# Single changes to a nanobody against a fungal N-terminal domain-containing protein

Target, a fungal N-terminal domain-containing protein from Leotiomycetes: MAELGVAGSAVGIISLGIQACQGLMQYYGSWKDAPRDVAQMCKSVRNLEETLKVLKVTIKDKGVATQAETGVQNSIDACSVSIDELQGELIRVREVKGDSIWSKVHGQGRRLLYPFRESTLLKLKGIVAEIRENLSLAVDVLHL

Starting nanobody, numbered sequentially along its chain: EVQLVESGGGLVQAGGSLRLSCVASGITYNVLGMAWYRQPPGNERDWVATILLRRTFYADSVKGRFTVSRDNAKNTLYLQMNSLEPEDTATYYCWDLVDEIWGQGTLVTVSS

Predicted complex (target, then binder):
Amino acid sequence: MAELGVAGSAVGIISLGIQACQGLMQYYGSWKDAPRDVAQMCKSVRNLEETLKVLKVTIKDKGVATQAETGVQNSIDACSVSIDELQGELIRVREVKGDSIWSKVHGQGRRLLYPFRESTLLKLKGIVAEIRENLSLAVDVLHL
Amino acid sequence: EVQLVESGGGLVQAGGSLRLSCVASGITYNVLGMAWYRQPPGNERDWVATILLRRTFYADSVKGRFTVSRDNAKNTLYLQMNSLEPEDTATYYCWDLVDEIWGQGTLVTVSS
């Protein structure tokens, strides 16, 4: 019935994930002298973005057989909560306006700000890992 | 091409209510990530609310007064604005997070 809607829904969820990854890298990636844990989190986010982009292109270009389509869609649907959570964290970190404040905050003082708390960075890495786990079926089905 | 058209703006007395609509046309992803922004006269565009797949987020200044919702069948995003204050006077824009496009805006004026 909603054949375009089903494939479009998967593409839409993936696109939200890509946008969240890009937003996070833009927010954190502009920092001079980023701490190692920030850099490691950004690397995980970039790897996720690359995976999502390949998945998006593959779904749009080739489509999938009916049985495989259900498996791919279920895998993407399982990511939807975690992708919402990733977008939610992007919204939260952006509430800390960084352009003038960042030039004034040094060293461990940055760790008091929500975006640079160790707990926030671990949360972001955990969300990324959860998305990657849920993508594994879609990746396998599409032979990526 | 995706286009966003806002409507429902107008003049309302303080304490009143309005419901804004944003209709998405063209090829869309079921409006899965949309936001409302507002631009008060002479000021920068401020974030108001975001609606994702299952969750909504609100700026502190509008929590409890504004509600964002959507109708995926109509590709329409709504903003229900209650208990309006003169500070809510602005041009309201919808924003598509995925396609990164703005609507043209609808003016809301709240009089004292």
């Amino acid at each position: 019935m909603a054949e375009l809607g089903v494939a479009g829904s998967a593409v839409g969820i993936i696109s939200l994930g890509i946008q969240a990854c890009q937003g996070l890298m833009q927010y954190y990636g502009s920092w001079k002298d980023a701490p190692r844990d920030v850099a490691q989190m950004c690397k995980s986010v970039r790897n996720l973005e690359e995976t999502l982009k390949v998945l998006k292109v593959t779904i749009k270009d080739k489509g999938v057989a009916t049985q495989a389509e259900t498996g791919v869609q279920n895998s993407i649907d399982a990511c939807s909560v975690s992708i919402d959570e990733l977008q939610g964290e992007l919204i939260r970190v952006r509430e800390v306006k960084g352009d003038s404040i960042w030039s004034k905050v040094h060293g461990q003082g940055r760790r008091l700000l929500y975006p640079f708390r160790e707990s926030t960075l671990l949360k972001l890495k955990g969300i990324v890992a959860e998305i990657r786990e849920n993508l594994s079926l879609a990746v396998d089905v599409l032979h990526l | 091409e995706v286009q966003l058209v806002e409507s429902g703006g107008g003049l309302v007395q303080a304490g009143g209510s309005l419901r804004l609509s944003c209709v998405a046309s063209g090829i869309t992803y079921n409006v899965l990530g949309m936001a409302w922004y507002r631009q008060p006269p002479g000021n920068e565009r401020d974030w108001v609310a975001t609606i994702l797949l299952r969750r909504t987020f609100y700026a502190d200044s509008v929590k409890g007064r504004f509600t964002v919702s959507r109708d995926n069948a109509k590709n329409t995003l709504y903003l229900q604005m209650n208990s309006l204050e003169p500070e809510d006077t602005a041009t309201y824009y919808c924003w598509d997070l995925v396609d990164e496009i703005w609507g043209q805006g609808t003016l809301v004026t709240v009089s004292s």

All structures and binding effects described here were predicted by computation, and none was measured.

## 1. p.Val98Ser

Predicted binding after p.Val98Ser deteriorated sharply relative to the template, the best design so far and here the starting nanobody. In CDR3, Val98 had rested against the target's helical Ser15 and Leu16. With serine, no reliable complex was modelled, perhaps because a small polar group covers leucine poorly. Valine stayed.

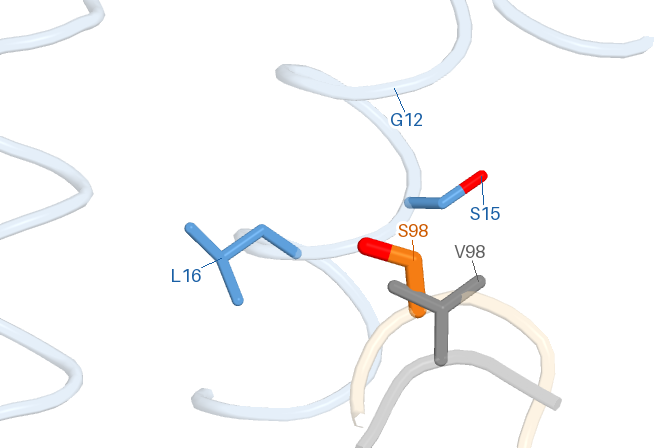
p.Val98Ser near target Gly12, Ser15 and Leu16, with the old side chain gray, the new one orange and target residues blue. The close-ups each come from a single predicted structure, whose polar contacts are dashed; the text counts only contacts that most of the models share.

## 2. p.Thr50Trp

Under p.Thr50Trp, computed affinity fell steeply. Thr50 in CDR2 had lain against target Ile91, whereas the tryptophan variant could not be placed with confidence. A bulky indole probably did not fit where the short threonine had. The template was unchanged.

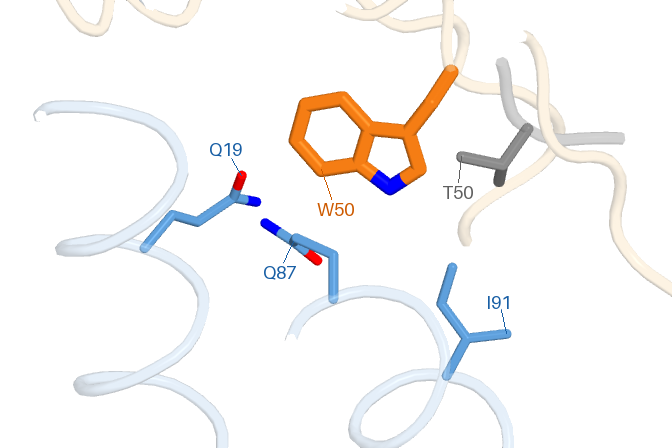
p.Thr50Trp beside target Gln19, Gln87 and Ile91.

## 3. p.Leu97Trp

With p.Leu97Trp in place, the target was predicted to be engaged far worse than by the template. Leu97 in CDR3 had only grazed target Gln19 and Gln87. Tryptophan yielded no dependable binding arrangement, suggesting that this light contact did not mean room for a large, rigid ring. The change was dropped.

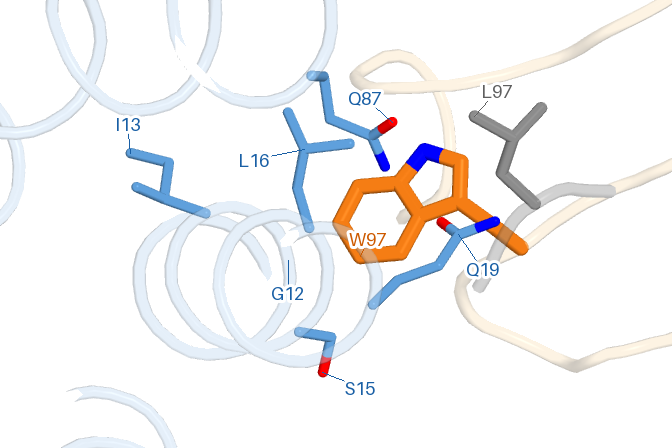
p.Leu97Trp with target Leu16, Gln19, Gln87 and nearby residues.

## 4. p.Thr50Pro

For p.Thr50Pro, the predicted consequence for complex formation was a large loss. The threonine's contact with target Ile91 gave way to an uncertain placement of the whole binder. Proline removes a backbone NH and restricts the chain, so together with the tryptophan result this suggested that both size and backbone geometry mattered here. Threonine stayed.

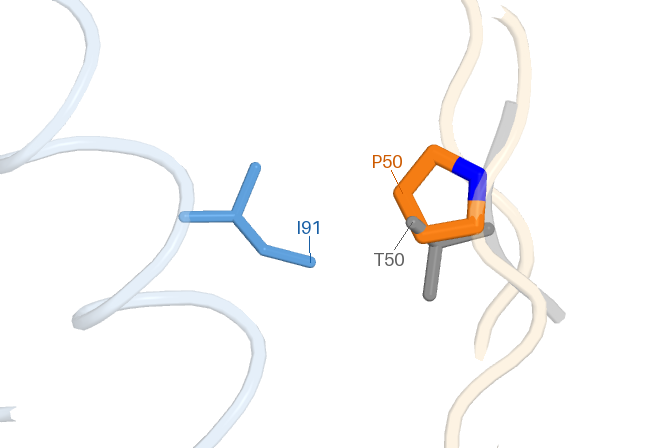
p.Thr50Pro near target Ile91, with the variant laid onto the earlier design's pose.

## 5. p.Tyr29Arg

Adding p.Tyr29Arg was expected to make binding much weaker. Tyr29 in CDR1 had brushed target Gly8 and Val11, and the arginine variant gave no trustworthy complex. Such light contacts did not explain so large a loss. The template kept tyrosine.

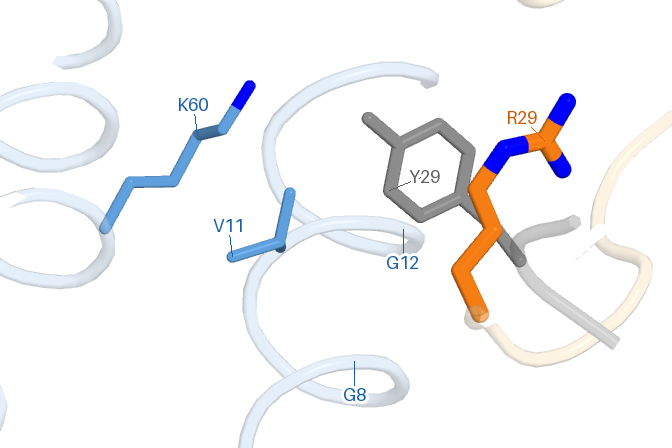
p.Tyr29Arg near target Gly8, Val11, Gly12 and Lys60, with the variant laid onto the earlier design's pose.

## 6. p.Asn30Gly

Predicted binding after p.Asn30Gly improved. Asn30 in CDR1 had made only glancing contact with target Gly5, and glycine made no steady contact at all, so direct interactions did not account for the gain. Glycine's backbone freedom may have let the loop settle more comfortably. This design became the template.

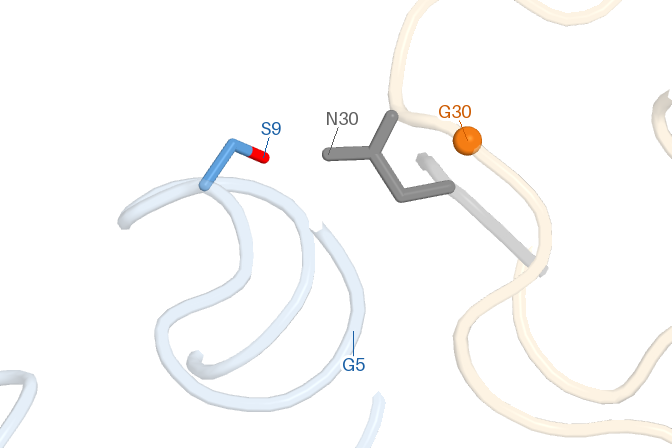
p.Asn30Gly near target Gly5 and Ser9.

## 7. p.Gly33Asn

Under p.Gly33Asn, computed affinity dropped a long way. Gly33 in CDR1 had just reached target Leu16, and with asparagine the binder found no convincing position. The added polar side chain may have crowded that hydrophobic spot. Glycine was retained.

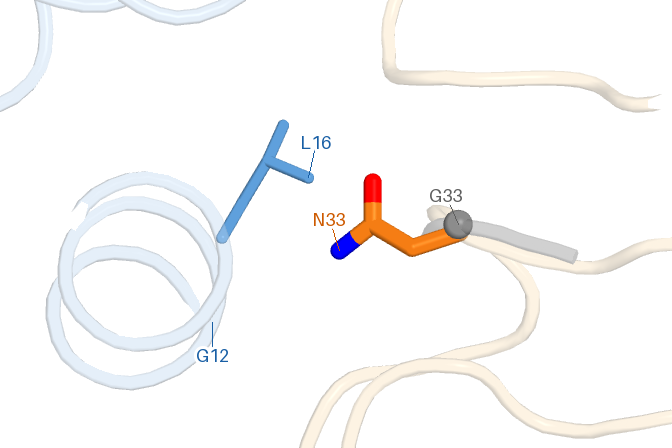
p.Gly33Asn near target Gly12 and Leu16.

## 8. p.Leu97Lys

With p.Leu97Lys in place, the target was predicted to be engaged better than by the template. In this template, Leu97 leaned on target Leu16; lysine instead formed a hydrogen bond to target Gln87. Slender and flexible, it could plausibly reach a polar partner where tryptophan had been too bulky.

In the binder's framework, Tyr37 gained a hydrogen bond to target Glu95, and Trp47 came to lie against the same glutamate. Binder Asp60 also no longer sat close to Glu95, easing a like-charge repulsion. Any of these could have contributed. Lys97 joined Gly30 in the template.

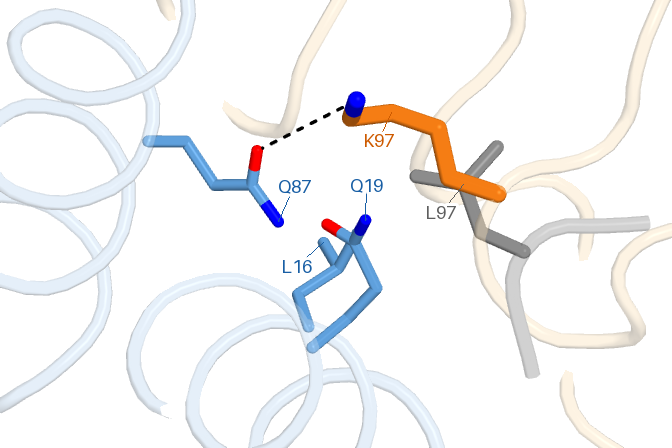
p.Leu97Lys with target Leu16, Gln19 and Gln87.

## 9. p.Leu52Phe

For p.Leu52Phe, the computed consequence was a large loss of binding. Leu52 in CDR2 had nestled against Asp84 and Gln87 on a target helix. Phenylalanine kept the hydrophobic character but left the complex ill-defined, which pointed to a limit on size or shape. Leucine stayed.

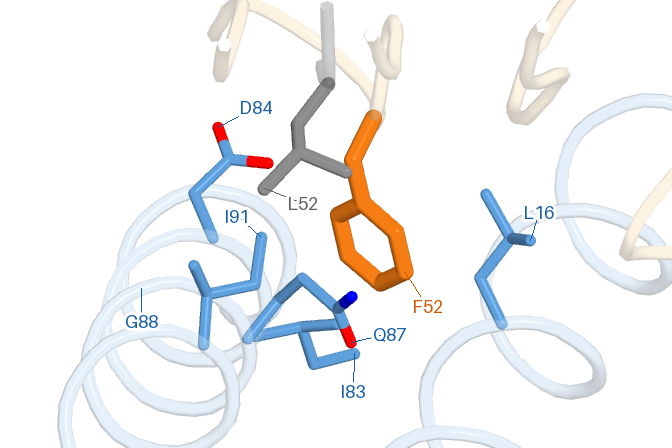
p.Leu52Phe among target Asp84, Gln87, Gly88, Ile91 and their neighbours.

## 10. p.Phe57Asp

Adding p.Phe57Asp was expected to weaken binding greatly. The ring of Phe57 in CDR2 had covered target Gly88 and Ile91; with aspartate, no credible complex emerged. The change probably both uncovered this nonpolar patch and brought negative charge toward a helix already carrying Asp84 and Glu85. It was discarded.

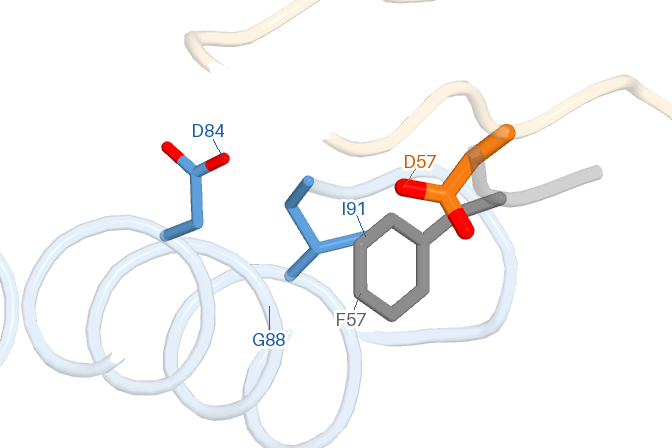
p.Phe57Asp near target Asp84, Gly88 and Ile91.

## 11. p.Tyr29Arg

Predicted binding after p.Tyr29Arg, now on the template carrying Gly30 and Lys97, remained comparable. Tyrosine had lain across target Gly8, Val11 and Gly12, while arginine kept only the Gly12 contact. The salt bridge from binder Arg55 to target Glu85 also disappeared.

The contrast with design 5 suggested that tolerance of arginine depended on the rest of the binder, though it did not show which intervening change mattered. Tyr29 stayed.

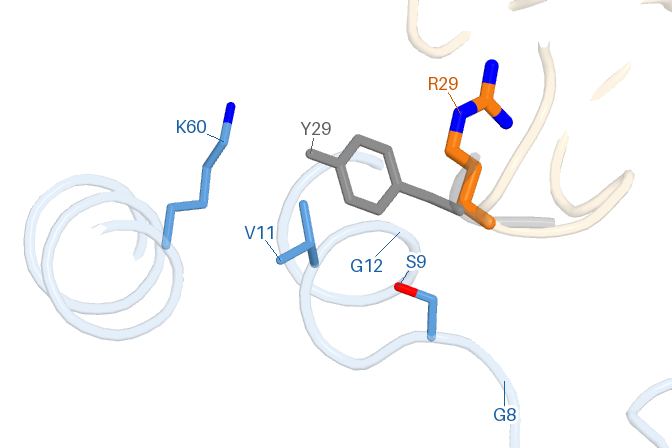
p.Tyr29Arg near target Gly8, Ser9, Val11, Gly12 and Lys60.

## 12. p.Thr28Met

Under p.Thr28Met, computed affinity hardly moved. Thr28 in CDR1 had no persistent contact with the target, and the longer methionine merely skimmed target Glu3. The position appeared too peripheral for added hydrophobic surface to help. The template was unchanged.

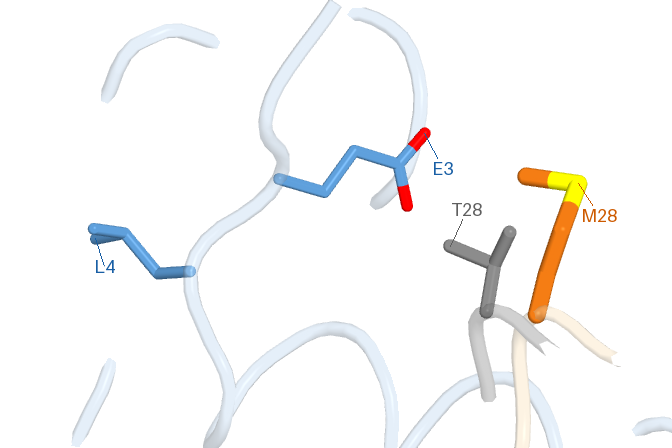
p.Thr28Met near target Glu3 and Leu4.

## 13. p.Tyr29Ser

With p.Tyr29Ser in place, modelled engagement of the target was far worse than the template's. Tyrosine's packing against target Gly8, Val11 and Gly12 shrank to faint contacts with Ser9 and Gly12. Binder Arg55 lost its salt bridge to target Glu85, but that had also happened in design 11 without a clear penalty.

In this template, position 29 seemed to need enough length to lie against the target, which arginine had and serine lacked. Tyrosine was kept.

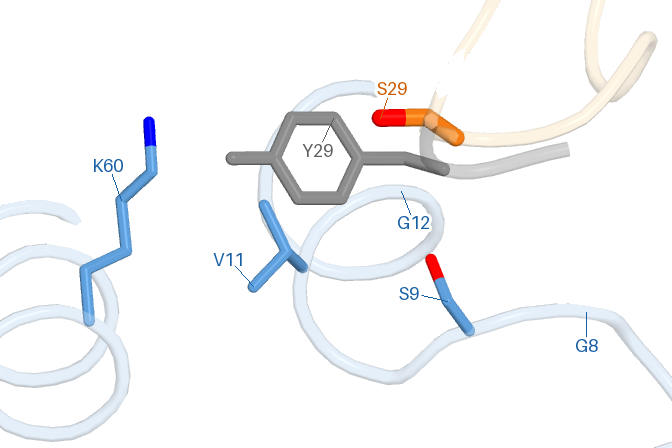
p.Tyr29Ser near target Gly8, Ser9, Val11, Gly12 and Lys60.

## 14. p.Phe57Tyr

For p.Phe57Tyr, the predicted consequence was no real difference in binding. Tyrosine covered target Gly88 and Ile91 as phenylalanine had, although binder Tyr29 lost its packing against target Gly8. Set beside the aspartate result, this suggested that the ring mattered and an added hydroxyl did not. Phe57 stayed.

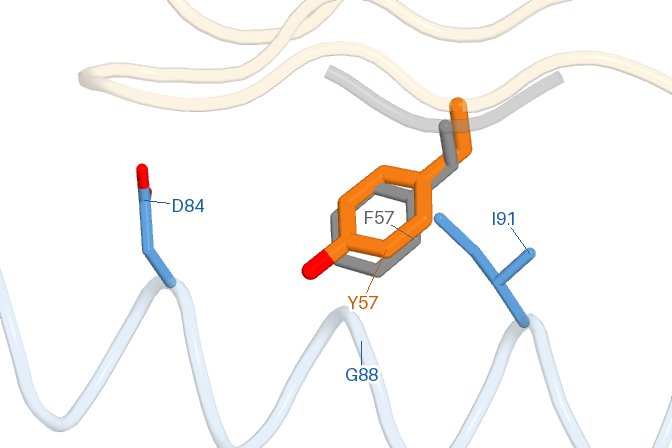
p.Phe57Tyr near target Asp84, Gly88 and Ile91.

## 15. p.Leu32Glu

Adding p.Leu32Glu was expected to make binding much weaker. Leu32 in CDR1 had sat against target Gly12. With glutamate the binder shifted, and the new side chain only grazed target Arg110 and Leu113. Binder Tyr29 lost its packing against target Gly8, and binder Arg55 its salt bridge to target Glu85. Burying a carboxylate against glycine, with no charged partner, was probably too costly. The change was dropped.

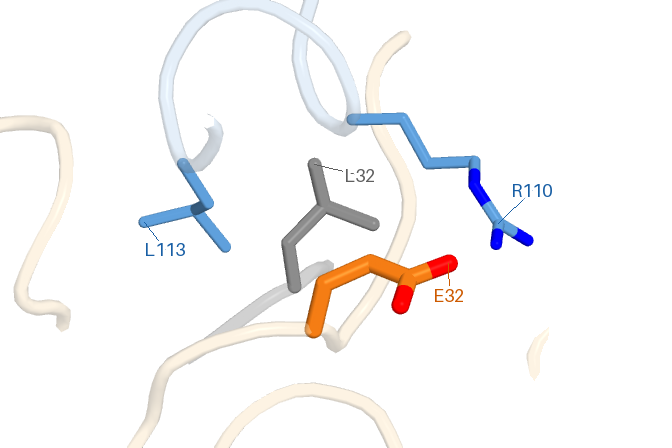
p.Leu32Glu near target Arg110 and Leu113, with the old binder laid onto the new pose.

## 16. p.Leu32Met

Predicted binding after p.Leu32Met remained about the same. Methionine preserved leucine's contact with target Gly12 and extended to Ser9. Given the glutamate result, nonpolar character appeared more important here than exact shape. Leucine was retained.

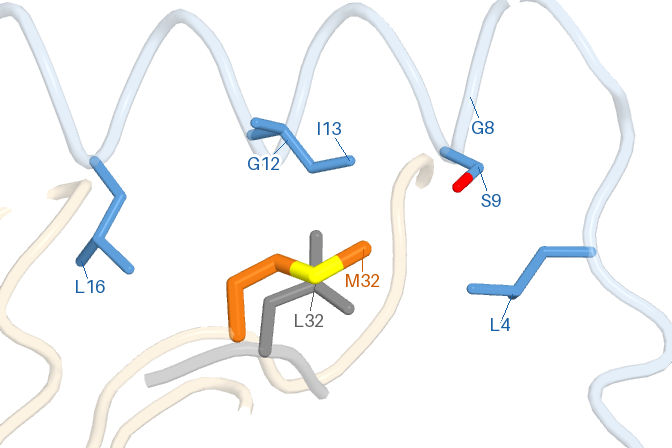
p.Leu32Met with target Gly8, Ser9, Gly12 and nearby residues.

## 17. p.Leu53Ile

Under p.Leu53Ile, computed affinity moved upward. Like leucine, this CDR2 isoleucine fitted against target Ile13, Leu16, Ser80 and Asp84, with its backbone hydrogen-bonded to Asp84. Meanwhile, binder Arg54 lost its hydrogen bond to target Ser80, and binder Arg55 its salt bridge to target Glu85.

These contacts did not explain the gain, though isoleucine's branching closer to the backbone may have suited the space between the target's helices. This design became the template.

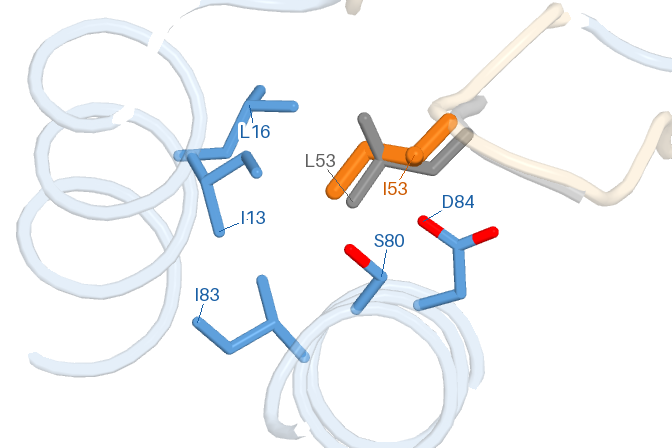
p.Leu53Ile among target Ile13, Leu16, Ser80, Ile83 and Asp84.

## 18. p.Arg54Lys

With p.Arg54Lys in place, the target was predicted to be engaged about as well as by the template. In CDR2, lysine kept arginine's contact with target Val81 and its backbone hydrogen bond to Asp84, and also lay against Ser80. Either long, basic side chain seemed adequate, perhaps because the hydrogen bond came from the main chain. Arg54 stayed.

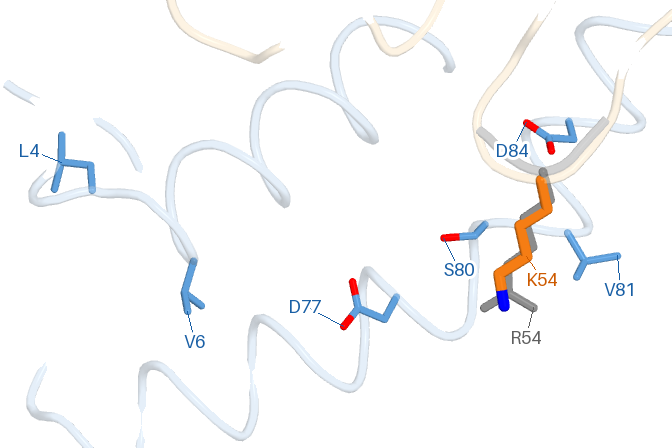
p.Arg54Lys near target Asp77, Ser80, Val81 and Asp84.

## The best design and what the predictions favor

Design 17 was the best overall. It carried p.Asn30Gly, p.Leu97Lys and p.Leu53Ile, formed a confidently modelled interface, and was predicted to bind far better than the starting nanobody.

Its sequence: EVQLVESGGGLVQAGGSLRLSCVASGITYGVLGMAWYRQPPGNERDWVATILIRRTFYADSVKGRFTVSRDNAKNTLYLQMNSLEPEDTATYYCWDKVDEIWGQGTLVTVSS

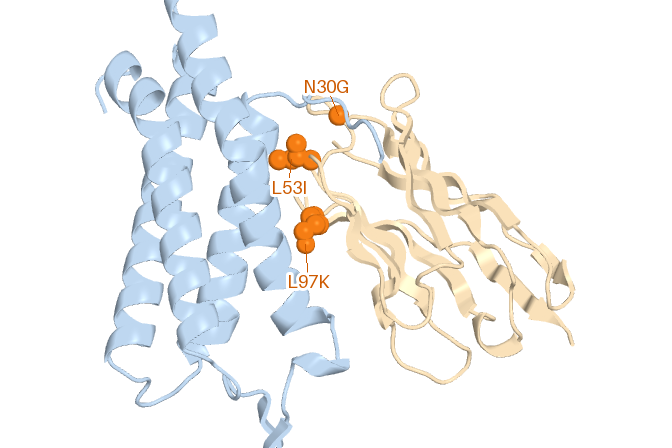
The whole final complex, with the target pale blue, the binder pale orange and side chains that differ from the start as orange spheres.

The predictions favored nonpolar cover over the target's Gly12 to Leu16 stretch: leucine or methionine at binder position 32, valine at 98, and isoleucine over leucine at 53. They also favored a long side chain at binder position 29, with tyrosine the safer choice, and glycine at 30 and 33.

Along the target's Ser80 to Glu95 helix, the favored binder anchored Asp84 through the backbone of its residues 53 to 55, with arginine or lysine at 54. It covered target Gly88 and Ile91 with an aromatic ring at 57, keeping Thr50 and Leu52 alongside. Binder Lys97 hydrogen-bonded to target Gln87, and framework Tyr37 and Trp47 met target Glu95. The salt bridge to target Glu85 appeared dispensable.

On the binder, the predictions argued against larger rings at 50, 52 or 97, proline at 50, asparagine at 33, serine at 29 or 98, and acidic side chains at 32 or 57.